Mutations in a minibinder against a TfoX N-terminal domain-containing protein

The target is a TfoX N-terminal domain-containing protein from Alphaproteobacteria.

Target sequence: MAYDEGHATVMREDLFAAGDLPGSEEKRMFGGLCFLSFGNMVCGVHKGGGMYRVGPDRYETALALPGVEELSFTGRPMKGLVEVDDDVLGNDDTRKALTDLAMAFAATLPPKPPKKPKPAKGTQRKSR

Starting binder sequence: SEEIKRMVEMVIPEFIDALRRVPEAEILRYFDGEDRRVVREIIRLVKEGREEEAKRLGRKYPHIVFNVYLNFGNFQ

Computed backbone of the complex, before any changes:
């Protein structure tokens, strides 16, 4: 269990209050929880905080918000992606502003095509 | 770190797939300077069918791999 269920609930509530995600799905990734709109990542929670995908045009606006930082677990920033710690997730104003920016970016993206289904039984075969 | 290396190996197939699917111009909007030159080279290798060389170069730049994966990966 690598993410706080309470933070996931709060983020889910923000998305609903902001108009909800069309084509909404949730997926577990790297021990966190990711919120998708038609297969496009919007935001997510992980151990120690959350992340938002705001895209290249809204990146600087997001970084200007209090406590918002570049997503940089690799040691280098990744443009279009920001992260926040647990304290910032407790700040309603900043959190909701990030949700608005992320949803605005997501609305500009075409739906992702469905991935091909994998064979049954959990031990699937993929061609190389 | 060893954790980052493991994560890179897990996502590198989708990173390569994204580089095949997504127009180069869209990818390059996320990169500047030296990173842009590196990404352009990886894309060139992929388009030339030199997948193993593209993976090898990508492994040297986890931040590029994850930037592409998180922004363009197919998570469905």
């Amino acid at each position: 269990m690598a993410y706080d269920e309470g933070h996931a609930t709060v983020m889910r509530e923000d998305l609903f209050a902001a108009g909800d995600l069309p084509g909404s799905e949730e997926k577990r990734m790297f021990g966190g929880l990711c919120f998708l709109s038609f297969g496009n990542m919007v935001c997510g929670v992980h151990k120690g905080g959350g992340m938002y995908r705001v895209g290249p045009d809204r990146y600087e606006t997001a970084l200007a918000l209090p406590g918002v930082e570049e997503l940089s677990f690799t040691g280098r920033p990744m443009k279009g992606l920001v992260e926040v710690d647990d304290d910032v997730l407790g700040n309603d104003d900043t959190r909701k502003a990030l949700t608005d920016l992320a949803m605005a970016f997501a609305a500009t993206l075409p739906p992702k095509p469905p991935k091909k289904p994998k064979p049954a039984k959990g031990t699937q075969r993929k061609s190389r | 770190s060893e954790e980052i290396k493991r994560m890179v190996e897990m996502v590198i197939p989708e990173f390569i797939d994204a580089l095949r699917r997504v127009p180069e111009a869209e990818i390059l909007r996320y990169f500047d300077g030296e990173d842009r030159r590196v990404v352009r080279e990886i894309i060139r290798l992929v388009k030339e069918g030199r997948e193993e060389e593209a993976k090898r170069l990508g492994r040297k730049y986890p931040h590029i791999v994850f930037n592409v994966y998180l922004n363009f990966g197919n998570f469905q």

All structures and changes in binding are computational predictions, and none has been confirmed by measurement.

The first candidate carries the binder mutations N67H and F75L. At the start, N67 rests on target M78, and F75 on target M29, L36 and M41. The pair is predicted to favor binding and becomes the parent sequence, the basis for further mutations. L75 keeps those hydrophobic partners, while H67 adds packing and a hydrogen bond to the backbone of target K79, a plausible source of the gain.

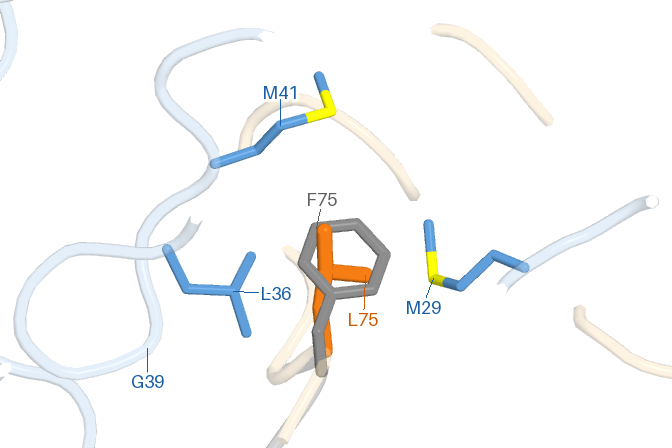
F75L near target M29, L36, G39 and M41, with the old side chain gray, the new one orange and target residues blue. Dashes in these pictures mark polar contacts in a single prediction; the discussion ignores those that don't recur across predictions.

Y69P and L70M alter the binder's fifth helix, where Y69 touches target F30 and L70 touches target M41, M78 and L81. Their computed effect on binding is negative. M70 still finds hydrophobic partners, but P69 has no stable contact. Proline removes an aromatic ring and probably strains the helix.

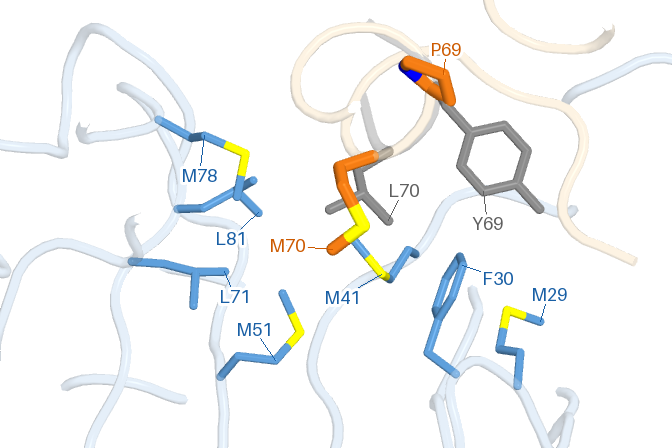
L70M and Y69P near target F30, M41, M78 and L81.

V22E changes a loop residue with no stable target contact, and F66L replaces a ring lying against target F30 and F73. The modelled interaction benefits, and both mutations are carried forward. E22 forms a salt bridge with target K112, and L66 sits against target F73 and T74. Either the charge pairing or the smaller side chain could be responsible.

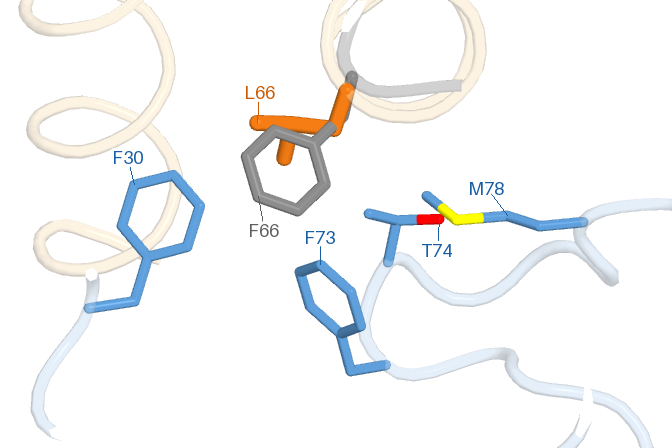
F66L near target F30, F73, T74 and M78.

H67Q and L75K replace the histidine at target M78 and K79 and the leucine at target M29, L36 and M41. With them, predicted affinity falls sharply. Q67 keeps the hydrogen bond, but K75 retains only M29 of those three target partners, suggesting that this hydrophobic patch accommodates a charge poorly.

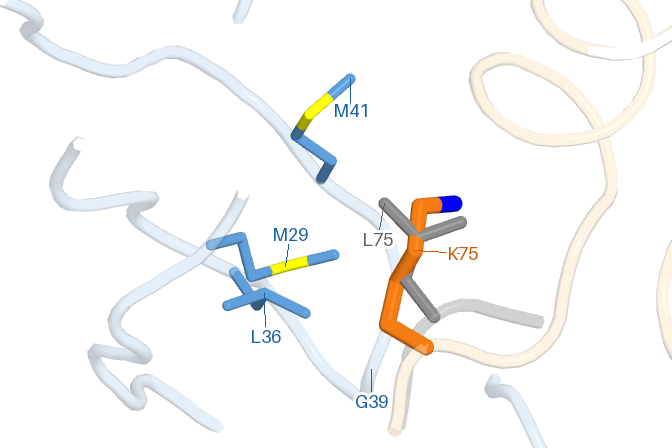
L75K near target M29, L36, G39 and M41.

The next candidate combines N74I with L75W. Binder N74 lies along target K112 and K115 and bonds to the target P113 backbone, while binder L75 fills the hydrophobic patch. This variant is expected to bind more weakly than the parent sequence. The two positions trade places: I74 moves to target M29 and M41, and W75 to target K112, P113 and K115. Binder Q76 loses its hydrogen bonds, so the rearranged tail probably fits less well.

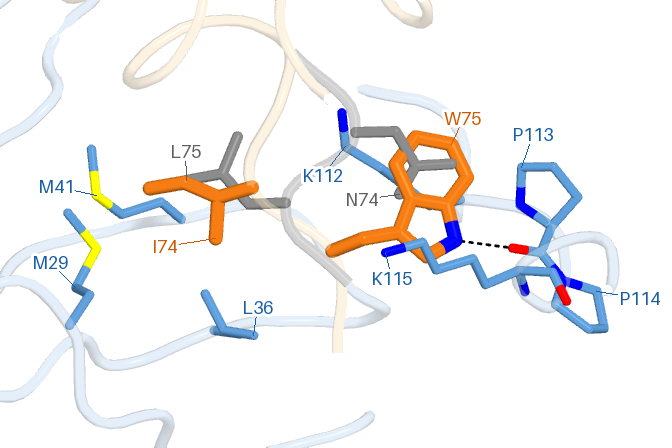
L75W and N74I near target M29, M41, K112, P113 and K115.

V11K affects a contact with target F30, and H67R the contacts with target M78 and K79. Together they are predicted to disfavor binding strongly. K11 still touches target F30, while the hydrogen bond from R67 shifts to the target P77 backbone. A charge beside the aromatic ring and the displaced bond may both be costly.

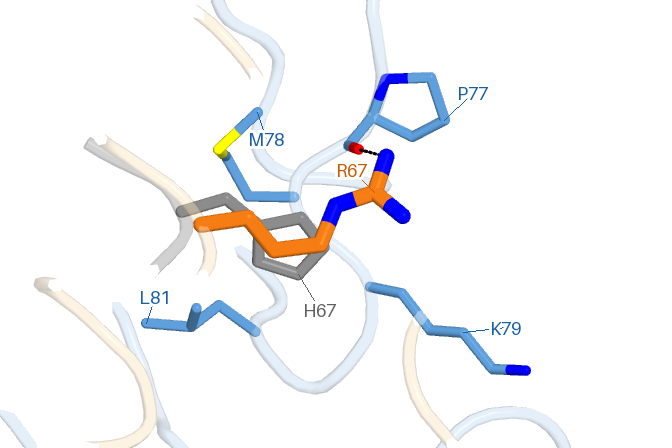
H67R near target P77, M78, K79 and L81.

G73D and N74F change a glycine that only grazes target G39 and K112, and the asparagine bonded to target P113 and K115. The computed effect on binding is strongly negative. F74 turns toward target M29, F30, C34 and M41, D73 makes little contact, and binder E22 loses its salt bridge. A hydrophobic residue at 74 again appears to abandon a useful polar anchor.

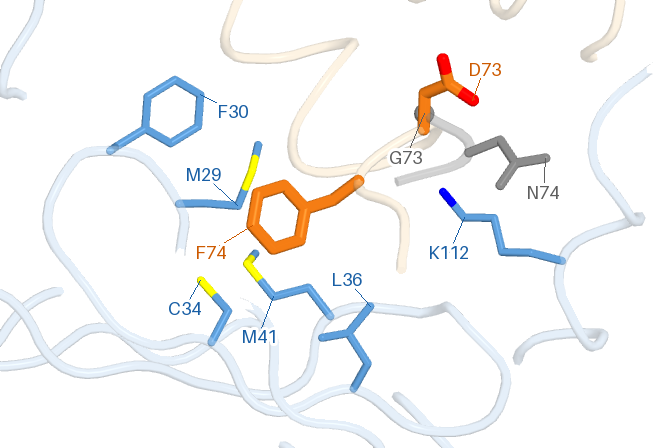
N74F and G73D near target M29, F30, M41 and K112, with the old binder laid onto the new pose.

L66V shortens the side chain on target F73 and T74, and L75F returns phenylalanine to the site where leucine meets target M29, L36 and M41. The predicted interaction benefits, and this candidate becomes the parent sequence. Both positions keep their partners, and binder V66 and L70 now also reach target M78. Valine may let the helix settle closer, or the ring may fill its patch better.

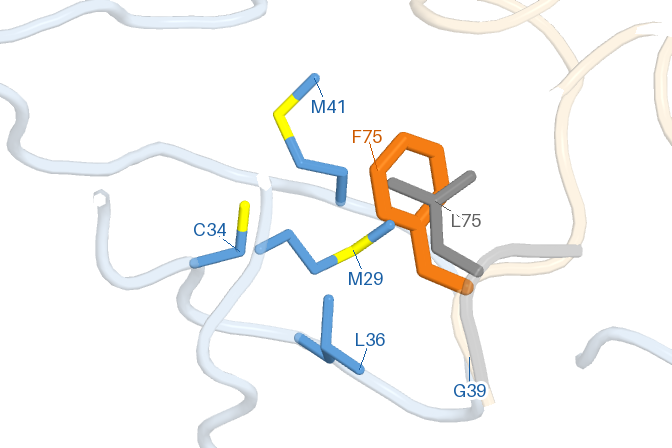
L75F near target M29, C34, L36 and M41.

R21Q removes an arginine that touches target P113 near the like charge of target K112, and H67D replaces the histidine bonded to target K79. Modelled affinity drops steeply. Q21 has no stable contact, D67 touches only target M78, and binder N71 also loses its bond to the target K79 backbone. These losses apparently outweigh any relief of charge repulsion.

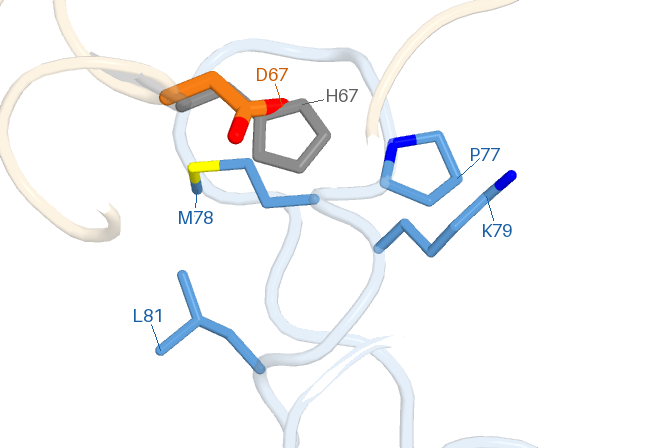
H67D near target P77, M78, K79 and L81.

R6A, at a position without stable target contact, is paired with L70M, where leucine meets target M41, F73, M78 and L81. The variant is predicted to bind about as well as the parent sequence, which is retained. A6 stays out of contact and M70 rests on target M51 and L81, suggesting that this site accepts other hydrophobic shapes.

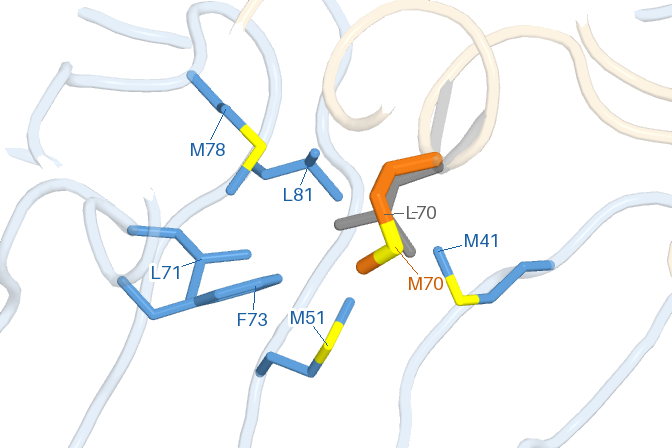
L70M near target M41, M51, F73, M78 and L81.

R6K changes the same noncontacting position, and V11I enlarges the valine on target F30. Their computed influence on binding is neutral, and neither is kept. K6 makes no stable contact and I11 still meets target F30, as might be expected of two conservative substitutions.

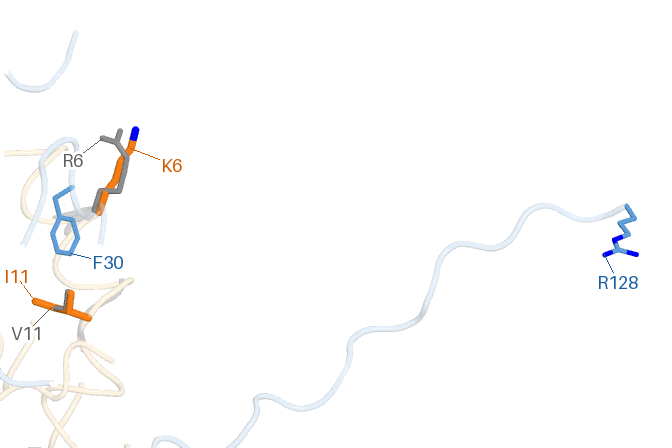
V11I and R6K near target F30 and R128.

H67N and L70F alter the histidine at target M78 and K79 and the leucine at target M41, F73, M78 and L81. The predicted effect on binding is neutral, so the parent sequence stands. N67 loses target K79, while F70 spreads across target F30, M41, M51, L71, F73 and L81. Broader packing may offset the missing hydrogen bond.

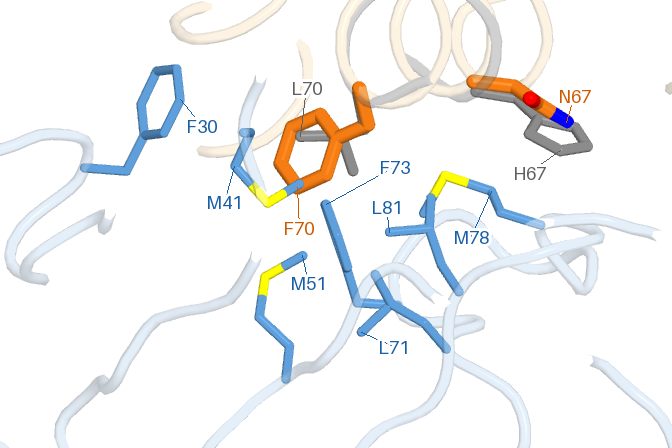
L70F and H67N near target F30, M41, M51, F73, M78 and L81.

H63N and H67Q replace histidines that hydrogen-bond to target R76 and the target K79 backbone, respectively. The modelled interaction suffers. N63 still touches target R76 and Q67 touches target M78, but both bonds disappear, as does that from binder N71 to target K79. The thinner polar network is a likely cause.

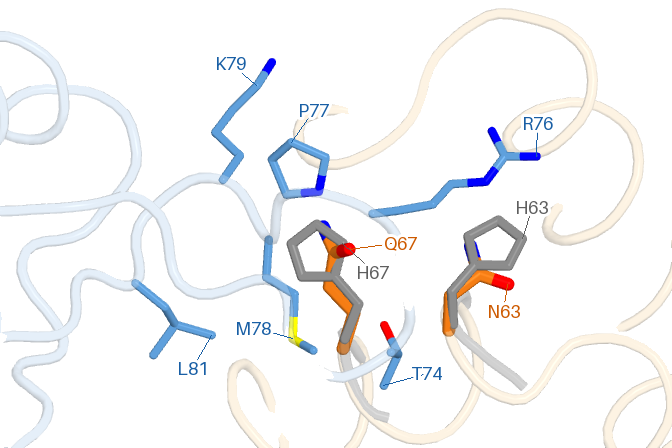
H67Q and H63N near target R76, M78 and K79.

F72M and N74Q follow. The binder F72 backbone bonds to target K112, and binder N74 bonds to target P113 and K115. With these mutations, computed affinity falls markedly. M72 only brushes target K112, Q74 keeps target P113 but loses K115, and binder F75 loses its backbone bond to target K27. Even modest substitutions here seem to disturb the path of the tail.

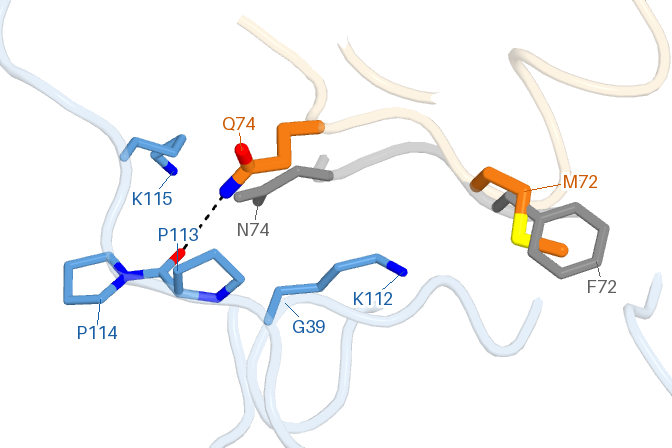
N74Q and F72M near target K112, P113, P114 and K115.

V66M lengthens the residue on target F73, T74 and M78, and F75L shrinks the one on target M29, L36 and M41. The variant is predicted to be a weaker binder. L75 keeps the same partners, but M66 exchanges target M78 for F30, and binder L70 also loses target M78. Since F75L was part of an earlier gain, the longer residue at 66 is the likelier cause, although it is not tested alone.

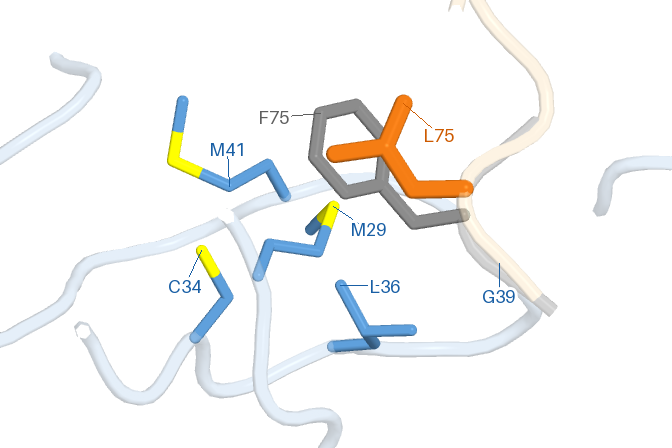
F75L near target M29, C34, L36 and M41.

H67N and N71R change two residues bonded to the target K79 backbone, of which N71 also contacts target R53 and L81. In the model, the pair strongly disfavors binding. R71 keeps its hydrogen bonds but leaves target L81, N67 scarcely reaches target M78, and binder R29 loses its salt bridge to target D57. Arginine may be too long for this site, unsettling the neighboring helix.

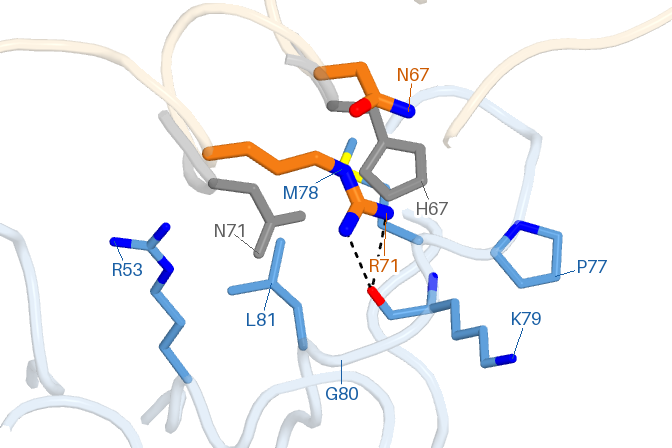
N71R and H67N near target R53, M78, K79 and L81.

H67W and F75N replace the histidine at target M78 and K79 and the ring at target M29, L36 and M41. The expected effect on binding is strongly negative. W67 loses target K79, as do binder Y30 and the hydrogen bonds from binder R29 and N71, while N75 no longer reaches target M41. Bulk at 67 and polarity at 75 probably both contribute.

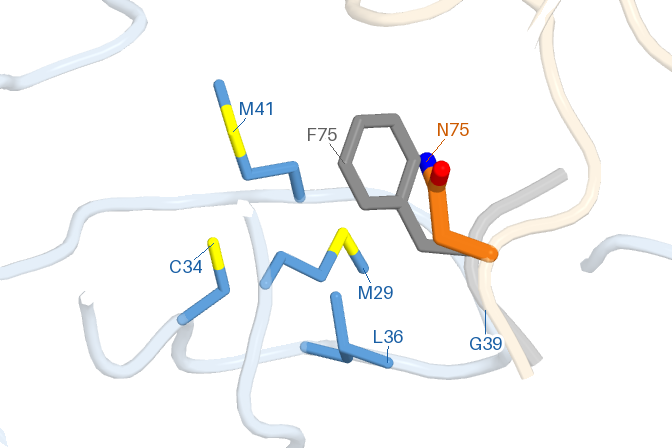
F75N near target M29, C34, L36 and M41.

V66F and H67Q alter adjacent residues that together cover target F73, T74, M78 and K79. The predicted interaction suffers. Q67 preserves the histidine's contacts this time, but F66 misses target M78, and binder M7 and L70 both lose target F73. The larger ring may hold its neighbors away from the surface.

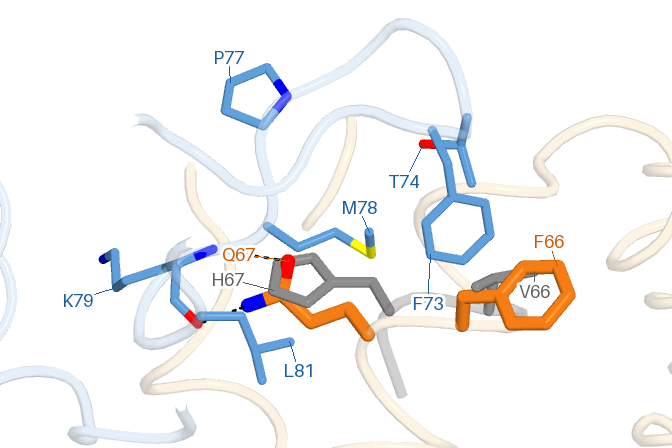
H67Q and V66F near target F73, T74, M78 and K79.

M10E changes a methionine on target F30 and R128, and Y30D a tyrosine on target P56 and K79. Predicted affinity falls sharply. E10 keeps only target F30, D30 hardly touches the target, and binder R29 and H67 lose their bonds to target K79. The acids probably substitute poorly for the nonpolar surfaces they replace.

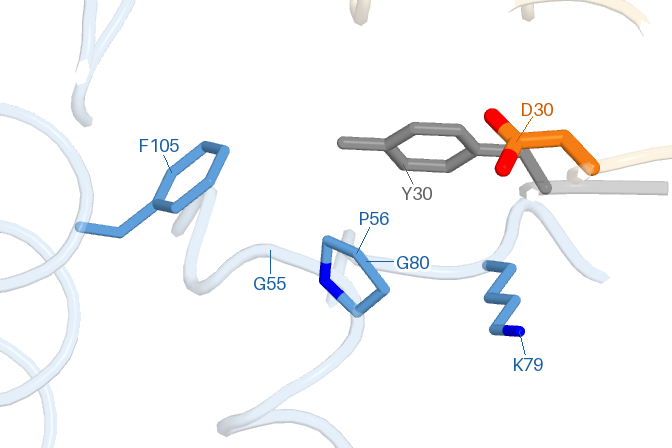
Y30D near target G55, P56, K79, G80 and F105.

The best design is therefore the parent sequence established by L66V and L75F. It differs from the start by V22E, F66V and N67H, with position 75 restored to phenylalanine. Its predicted binding is far better than that of the starting design, and its interface is modelled with confidence.

Final binder sequence: SEEIKRMVEMVIPEFIDALRREPEAEILRYFDGEDRRVVREIIRLVKEGREEEAKRLGRKYPHIVVHVYLNFGNFQ

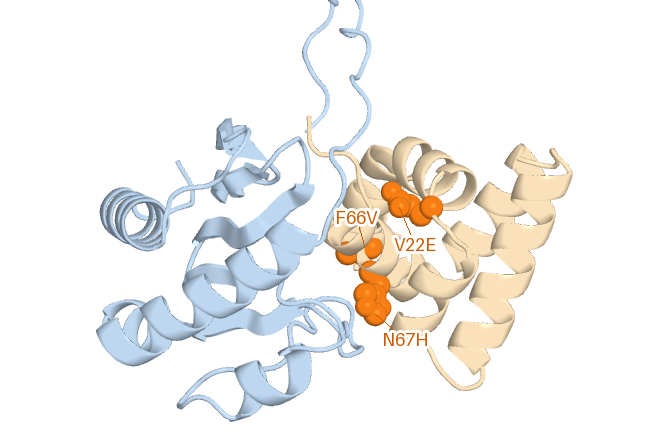
The final complex, with the target pale blue, the binder pale orange and the side chains that differ from the start as orange spheres.

The predictions favor a binder that covers the target's hydrophobic surface with nonpolar side chains of suitable size. Binder position 66 does best with a compact valine against target F73, T74 and M78. Position 70 appears to accept leucine, methionine or phenylalanine near target L81, and position 75 suits phenylalanine or leucine against target M29, L36 and M41. Binder M7, M10, Y69 and a valine or isoleucine at 11 cover target F30, while binder Y30 lies on target P56 and K79.

Around this core, the predictions favor precisely placed polar groups, many of them directed at the target's backbone. Binder H67 and N71 bond to target K79, H63 to target R76, and N74 to target P113 and K115, while binder E22 and R29 pair with target K112 and D57. Because every candidate changes two residues, individual preferences remain inferences. With that caution, the models argue against proline at 69, large side chains at 66, arginine, aspartate, tryptophan or glutamine at 67, replacement of N71 or N74, polar or oversized residues at 75, and charges at 10, 11 or 30.